Engineer: A phenylalanine sits at the end of a strand in this site, among hydrophobic side chains and many glutamates. It belongs to our target, a lipocalin family protein from Lutimonas, and the binder is a 63-residue minibinder.

The target sequence: MKKIKYMLIMFVALTTAVSCTDDGTDDVNPIIGTWVLSESAEGIEISLEATFHENNKGTMVATVSFAGESASENSSFSWSTEGDQLTMTMEGETEVSTYLIVGNKLTITDDEGEITVLTRA

The starting binder: KKKISRYGTSKFGQPIIRIIVRIIIKIIKKAGDDSFDDDDDDVEELLEALISIAANAAESLFS

The two are predicted to dock like this:
Amino acid sequence: MKKIKYMLIMFVALTTAVSCTDDGTDDVNPIIGTWVLSESAEGIEISLEATFHENNKGTMVATVSFAGESASENSSFSWSTEGDQLTMTMEGETEVSTYLIVGNKLTITDDEGEITVLTRA
Amino acid sequence: KKKISRYGTSKFGQPIIRIIVRIIIKIIKKAGDDSFDDDDDDVEELLEALISIAANAAESLFS
């Protein structure tokens, strides 16, 4: 990779970094973005897409394919993080989990030790 | 290998599994019309498969 070219681009992006809002320090929460998880079993394909937005809201899109048919459902959720704790409210239920982001993987561990691994889209 | 016990999936996954089950029911209704209440053997088989698949999907998603 050309080091000088990317350093100059980063300097220009930094001088135009006013795209970050001035209403507060906008920390780049690494959970923000879109995370996917898919599985298949016995002729059913399930795909989950969780998008964490900067406004502490999120969108879950679940898609199921079965018997040549498919359908999707969108659900909204609220979230917040404190240290390594992720709090999510979805469908009227609030859960607190431990989360860890390493590279493109988001690992969520609930208080019973069950693990969910999602991949950054 | 983890086993599902009394729908004892991750608490993070429980509302997600509920959403998945609703989608599967929606697919079953879309594939047929509303007259599936005639004790159709195919409907019973699909419902039993739905329960099994929800349990397997929960185990697979959180394993």

How should I read your answers?

Analyst: Every structure and outcome here is a model's prediction, not an experimental finding. Each candidate is compared with the parent, the best design so far, and all replacements are in the binder.

Engineer: Is binding preserved with isoleucine 27 to valine?

Analyst: No, it's predicted to be reduced. In the parent, Ile27 in the first helix rests against the target's Val64, Phe66, Ser70 and Ala71. Valine is a carbon shorter and may cover that patch less well, though the candidate has no reliable pose to confirm this.

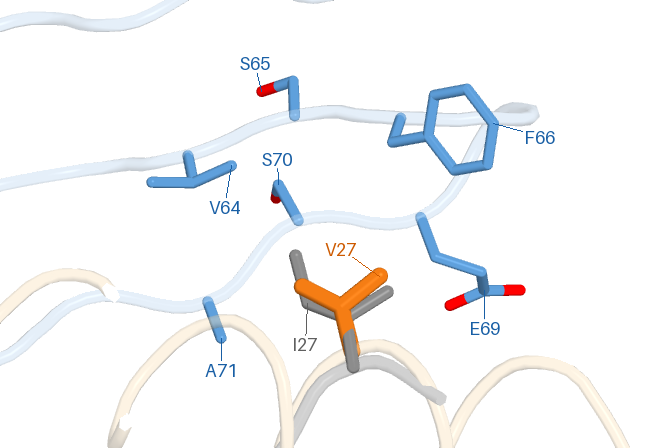
Isoleucine 27 to valine, with the old side chain gray, the new one orange, and target Val64, Phe66, Ser70 and Ala71 among the residues in blue. These views use one predicted model apiece and draw its polar contacts as dashes; the text counts only contacts that most of the models share.

Engineer: Is phenylalanine 62 to tryptophan an upgrade?

Analyst: No, a predicted downgrade. Phe62, near the end of the second helix, lies against target Thr116. The larger indole may not fit there, but that is an inference, since the candidate's placement is uncertain.

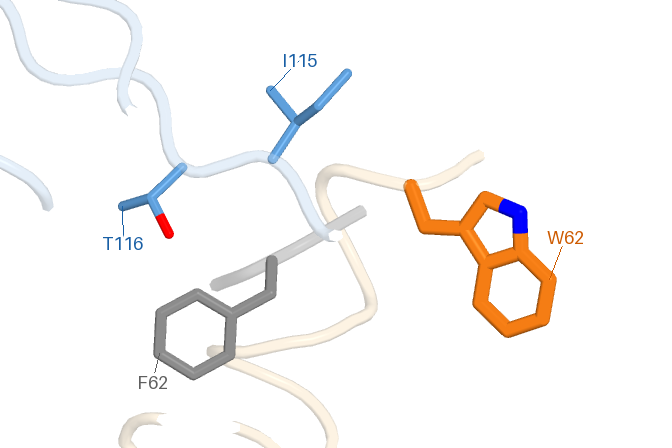
Phenylalanine 62 to tryptophan, overlaid on the parent's pose beside target Ile115 and Thr116.

Engineer: Are lysine 11 to asparagine and isoleucine 27 to glutamine, together, harmful or helpful to the complex?

Analyst: Harmful, by the prediction. Lys11 in the first helix touches target Glu95, makes a backbone hydrogen bond to Asp110 and forms a salt bridge with Asp111. Asparagine gives up the charge, while glutamine brings a polar amide to a largely hydrophobic patch. No dependable pose emerges, and either replacement could be responsible.

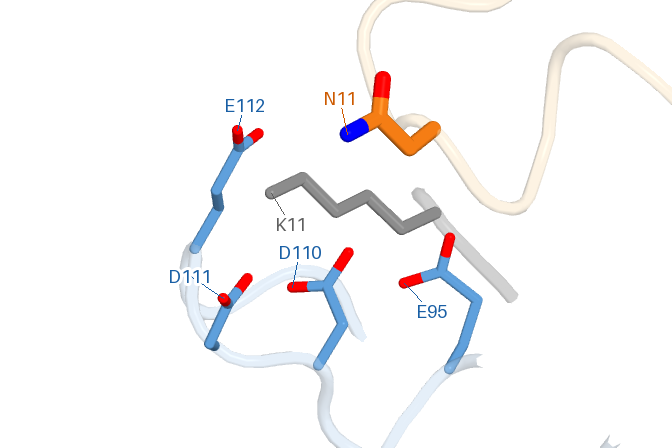
Lysine 11 to asparagine, overlaid on the parent's pose near target Glu95, Asp110, Asp111 and Glu112.

Engineer: Does binding hold up with isoleucine 19 to leucine?

Analyst: No, modelled binding is reduced. Ile19 in the first helix leans on target Glu73 and Glu91. Leucine is the same size but branches differently, so shape may matter here, although its own contacts can't be trusted.

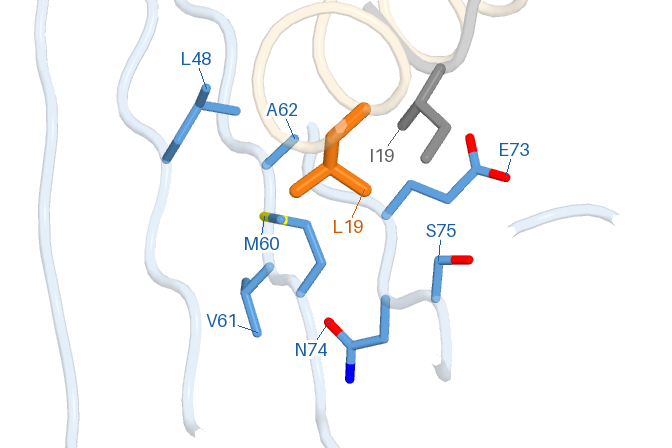
Isoleucine 19 to leucine, overlaid on the parent's pose near target Leu48, Met60, Ala62 and Glu73.

Engineer: Is alanine 57 to aspartate an upgrade?

Analyst: No, a computed downgrade. Ala57 in the second helix only grazes target Ile46. The candidate has no settled pose, but a carboxylate would plausibly be unwelcome beside that hydrophobic residue and the target's acidic Glu39.

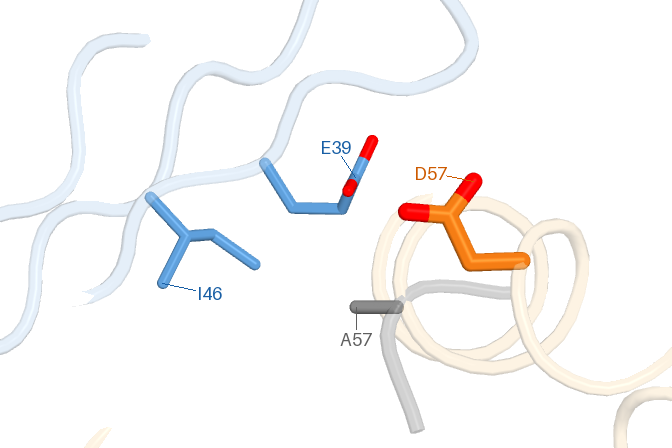
Alanine 57 to aspartate, overlaid on the parent's pose beside target Glu39 and Ile46.

Engineer: Is leucine 61 to tyrosine harmful or helpful?

Analyst: It's predicted to be harmful. Leu61 in the second helix nestles against target Leu37, Glu39 and Leu48. A rigid aromatic ring may be too bulky for that spot, though where this candidate sits is unclear.

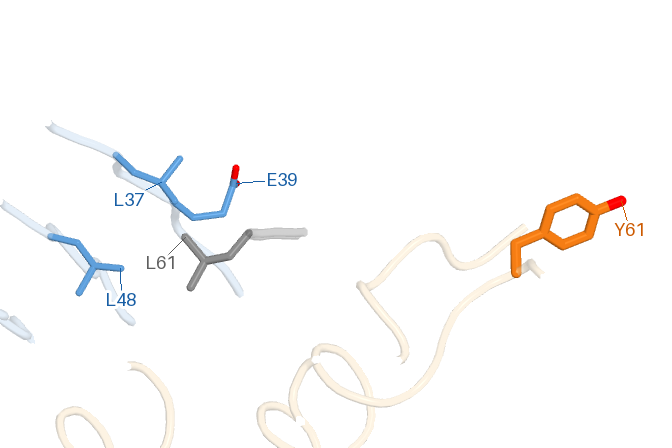
Leucine 61 to tyrosine, overlaid on the parent's pose with target Leu37, Glu39 and Leu48.

Engineer: Is binding preserved when isoleucine 27 to valine comes with alanine 31 to valine?

Analyst: Preserved and improved, in the prediction. Ala31, a helical turn beyond position 27, only brushes target Glu69, whereas Val31 meets Phe66, Ala67 and Glu69. Val27 keeps the isoleucine's partners, and both it and binder Lys30 gain contact with target Glu69. Since Val27 alone loses ground, Val31 appears to make the difference in this pairing, probably by extending the packing along the helix. Both replacements enter the parent.

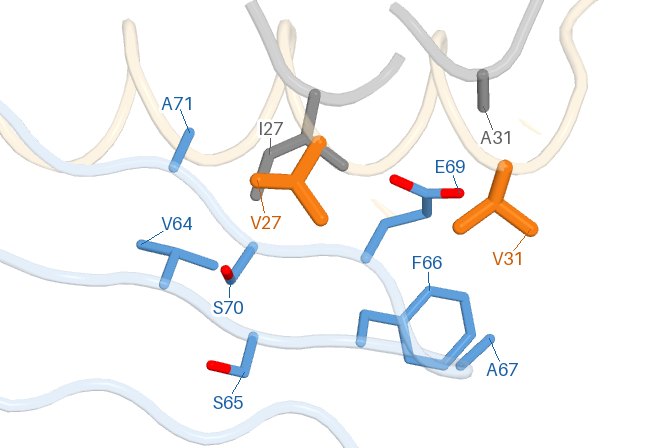
Isoleucine 27 to valine and alanine 31 to valine, with target Val64, Phe66, Ala67 and Glu69.

Engineer: Is leucine 50 to isoleucine, with alanine 57 to serine, an upgrade?

Analyst: No, a large predicted downgrade. From the second helix, Leu50 contacts target Phe66, while Ala57 skims target Glu39, Ala41 and Ile46. Altered branching could disturb the fit against the ring, and both new residues favor a helix less. With no credible pose or single replacements to compare, the blame can't be divided.

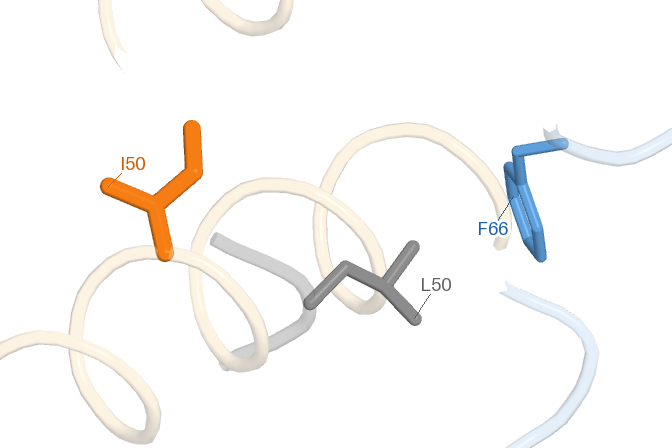
Leucine 50 to isoleucine, overlaid on the parent's pose beside target Phe66.

Engineer: Does tyrosine 7 to glutamine harm or help the complex?

Analyst: It's predicted to help. Neither residue at this binder loop position makes lasting contact with the target, so the contacts don't explain the gain. Gln7 is carried forward.

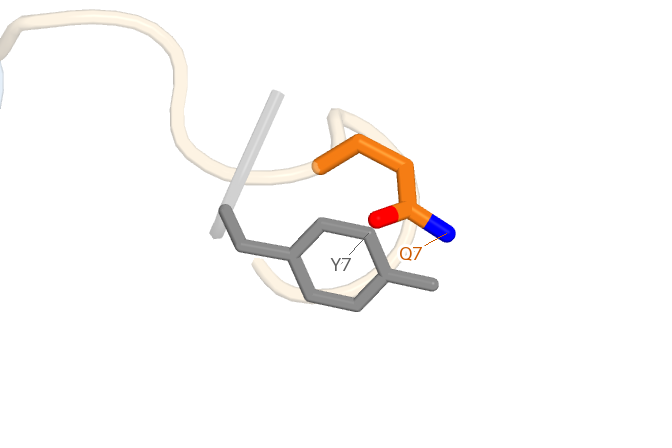
Tyrosine 7 to glutamine, with the old binder overlaid on the new pose and no target residue close enough to draw.

Engineer: Is binding preserved with isoleucine 23 to alanine?

Analyst: No, it's expected to weaken. Ile23, midway along the first helix, spans target Ala62, Val64, Ala71, Ser72 and Glu73. Alanine no longer reaches Ala62 or Ala71. Binder Ile19, Arg22 and Lys26 pick up contacts nearby, but these apparently don't make up for the missing hydrophobic bulk.

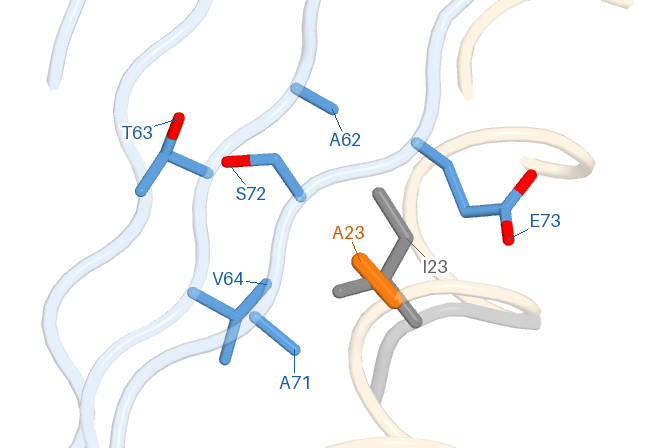
Isoleucine 23 to alanine, with target Ala62, Val64, Ala71, Ser72 and Glu73.

Engineer: Is glycine 8 to alanine plus isoleucine 23 to alanine an upgrade?

Analyst: No, a large downgrade as modelled. Gly8 in the binder's loop lightly touches target Glu114, while Ala8 has no consistent partner. Ala23 keeps only target Val64 and Glu73. The same neighboring contacts appear as before, but binder Lys11 loses its salt bridge to target Glu112, and binder Val27 leaves target Glu69. The drop exceeds that of Ala23 alone, suggesting that Ala8 adds a cost in this setting.

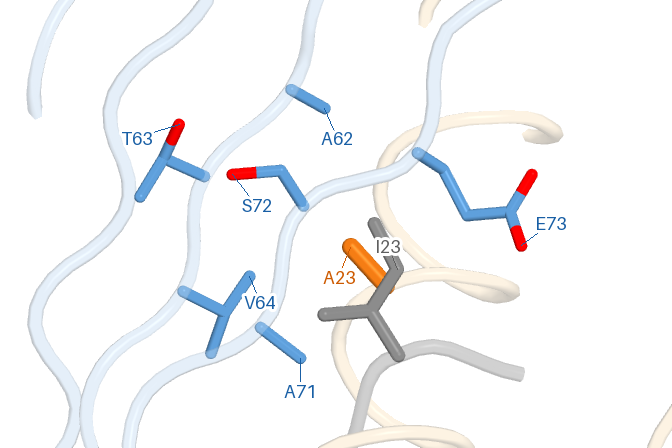
Isoleucine 23 to alanine in the paired candidate, with target Ala62, Val64, Ala71 and Glu73.

Engineer: Is glycine 8 to alanine harmful or helpful alongside valine 31 to isoleucine?

Analyst: The pair is predicted to be very harmful. Yet Ala8 now rests on target Glu114, Ile31 retains the valine's contacts with target Phe66, Ala67 and Glu69, and binder Lys26 gains a salt bridge to target Glu73. The contacts don't account for the loss, and neither replacement is isolated.

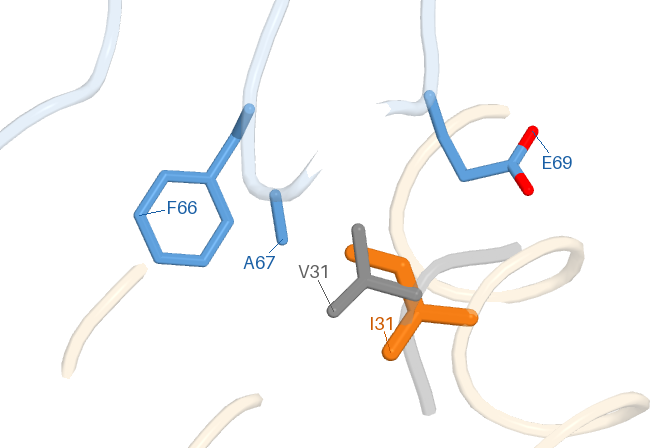
Valine 31 to isoleucine, with target Phe66, Ala67 and Glu69.

Engineer: Is binding preserved with glycine 8 to arginine?

Analyst: Predicted binding is preserved and improved. Where glycine hardly reaches target Glu114, arginine lies against it and forms a salt bridge with Glu112. A long, positive side chain seems to suit this acidic stretch, even though binder Pro15 loses contact with target Met90 and binder Arg18 loses its bridge to target Glu91. Arg8 joins the parent.

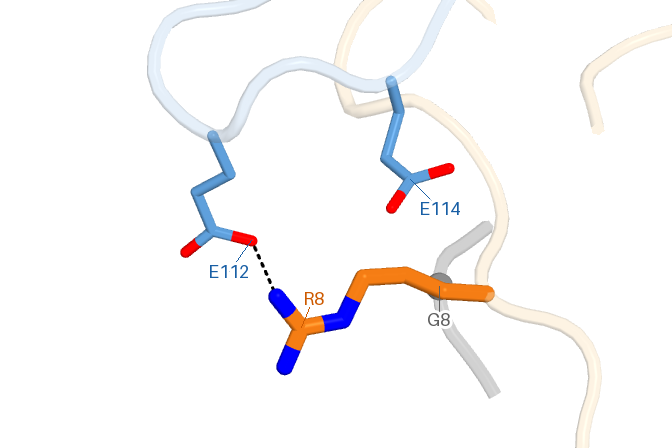
Glycine 8 to arginine, with target Glu112 and Glu114.

Engineer: Is isoleucine 19 to methionine an upgrade?

Analyst: No, a steep computed downgrade. Methionine keeps target Glu73 and trades Glu91 for Met60 and Met90. Binder Arg18 regains its bridge to target Glu91, but binder Arg8 loses its bridge to target Glu112. As leucine also fares worse, isoleucine's branching next to the backbone may matter more than reach.

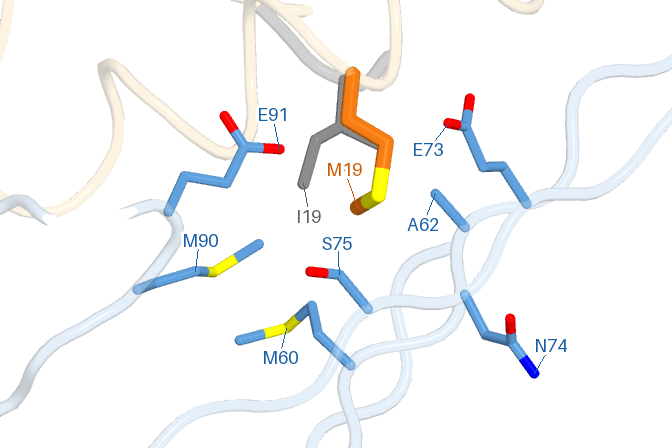
Isoleucine 19 to methionine, with target Met60, Glu73, Met90 and Glu91.

Engineer: Is threonine 9 to lysine harmful or helpful?

Analyst: Very harmful, according to the prediction. Both side chains at this loop position only skirt target Asp110 and Glu114. Binder Pro15 recovers contact with target Met90, while binder Arg8 loses its bridge to target Glu112. The lysine may unsettle its neighbor without finding a charged partner of its own.

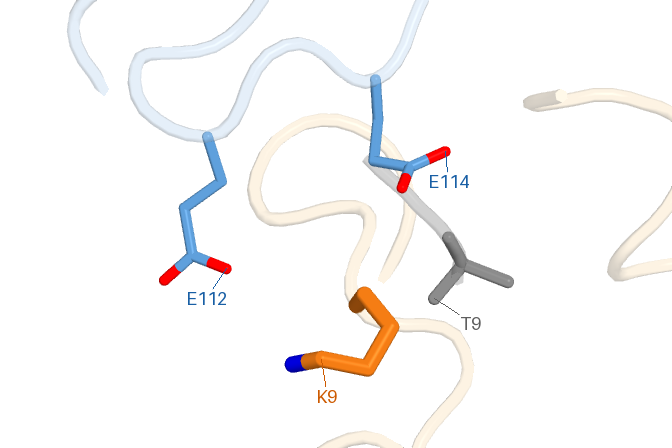
Threonine 9 to lysine, with target Glu112 and Glu114.

Engineer: Is binding preserved with serine 60 to arginine and leucine 61 to methionine?

Analyst: Preserved and improved, as modelled. Ser60 in the second helix scarcely meets target Glu39. Arg60 lies along that glutamate, forms a salt bridge with it and hydrogen bonds to the backbone of target Ser40. Met61 keeps the leucine's current partners, target Leu37, Ser38 and Glu39, and adds Ile46, while binder Ile53 gains target Ala41. Charge pairing and flexible packing could both contribute, so the credit belongs to the pair, and both are kept.

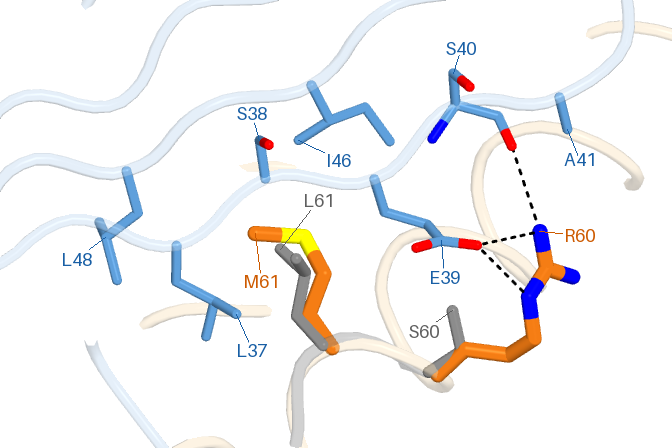
Serine 60 to arginine and leucine 61 to methionine, with target Leu37, Ser38, Glu39, Ser40 and Ile46.

Engineer: Which design comes out best overall?

Analyst: That last candidate, which carries Gln7, Arg8, Val27, Val31, Arg60 and Met61. It is predicted to be far better than the start, with a confidently modelled interface.

Its sequence: KKKISRQRTSKFGQPIIRIIVRIIIKVIKKVGDDSFDDDDDDVEELLEALISIAANAAERMFS

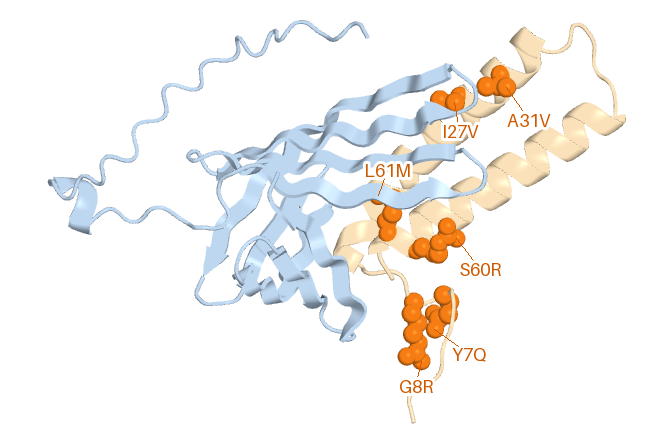
The whole final complex, with the target pale blue, the binder pale orange and the side chains that differ from the start as orange spheres.

Engineer: So what does this target want from a binder?

Analyst: The predictions favor closely fitted hydrophobic side chains across its strands. Binder Phe12 covers target Met88, Ile108 and Thr116, and binder Ile16 covers target Leu48, Met60 and Met90, though neither is varied here. Further along that helix, isoleucine is preferred at 19 and 23, and valines at 27 and 31 work as a pair. Binder Ile28, Val31 and Leu50 gather around target Phe66, while Met61 and Phe62 in the binder meet the patch around target Leu37.

Around that core, they favor positive side chains that reach an acidic partner: binder Lys11 with target Asp111 and Glu112, and likewise Arg18 with Glu93, Arg22 with Glu73 and Arg60 with Glu39. Binder Arg8 is favored too, although in the final complex it rests on target Glu114 without the earlier salt bridge.

In the binder, they disfavor larger aromatics at 61 and 62, aspartate at 57, alanine at 23, leucine or methionine at 19, and shortening 27 on its own. Lys9 suggests that even on so acidic a target, added positive charge needs a partner within reach.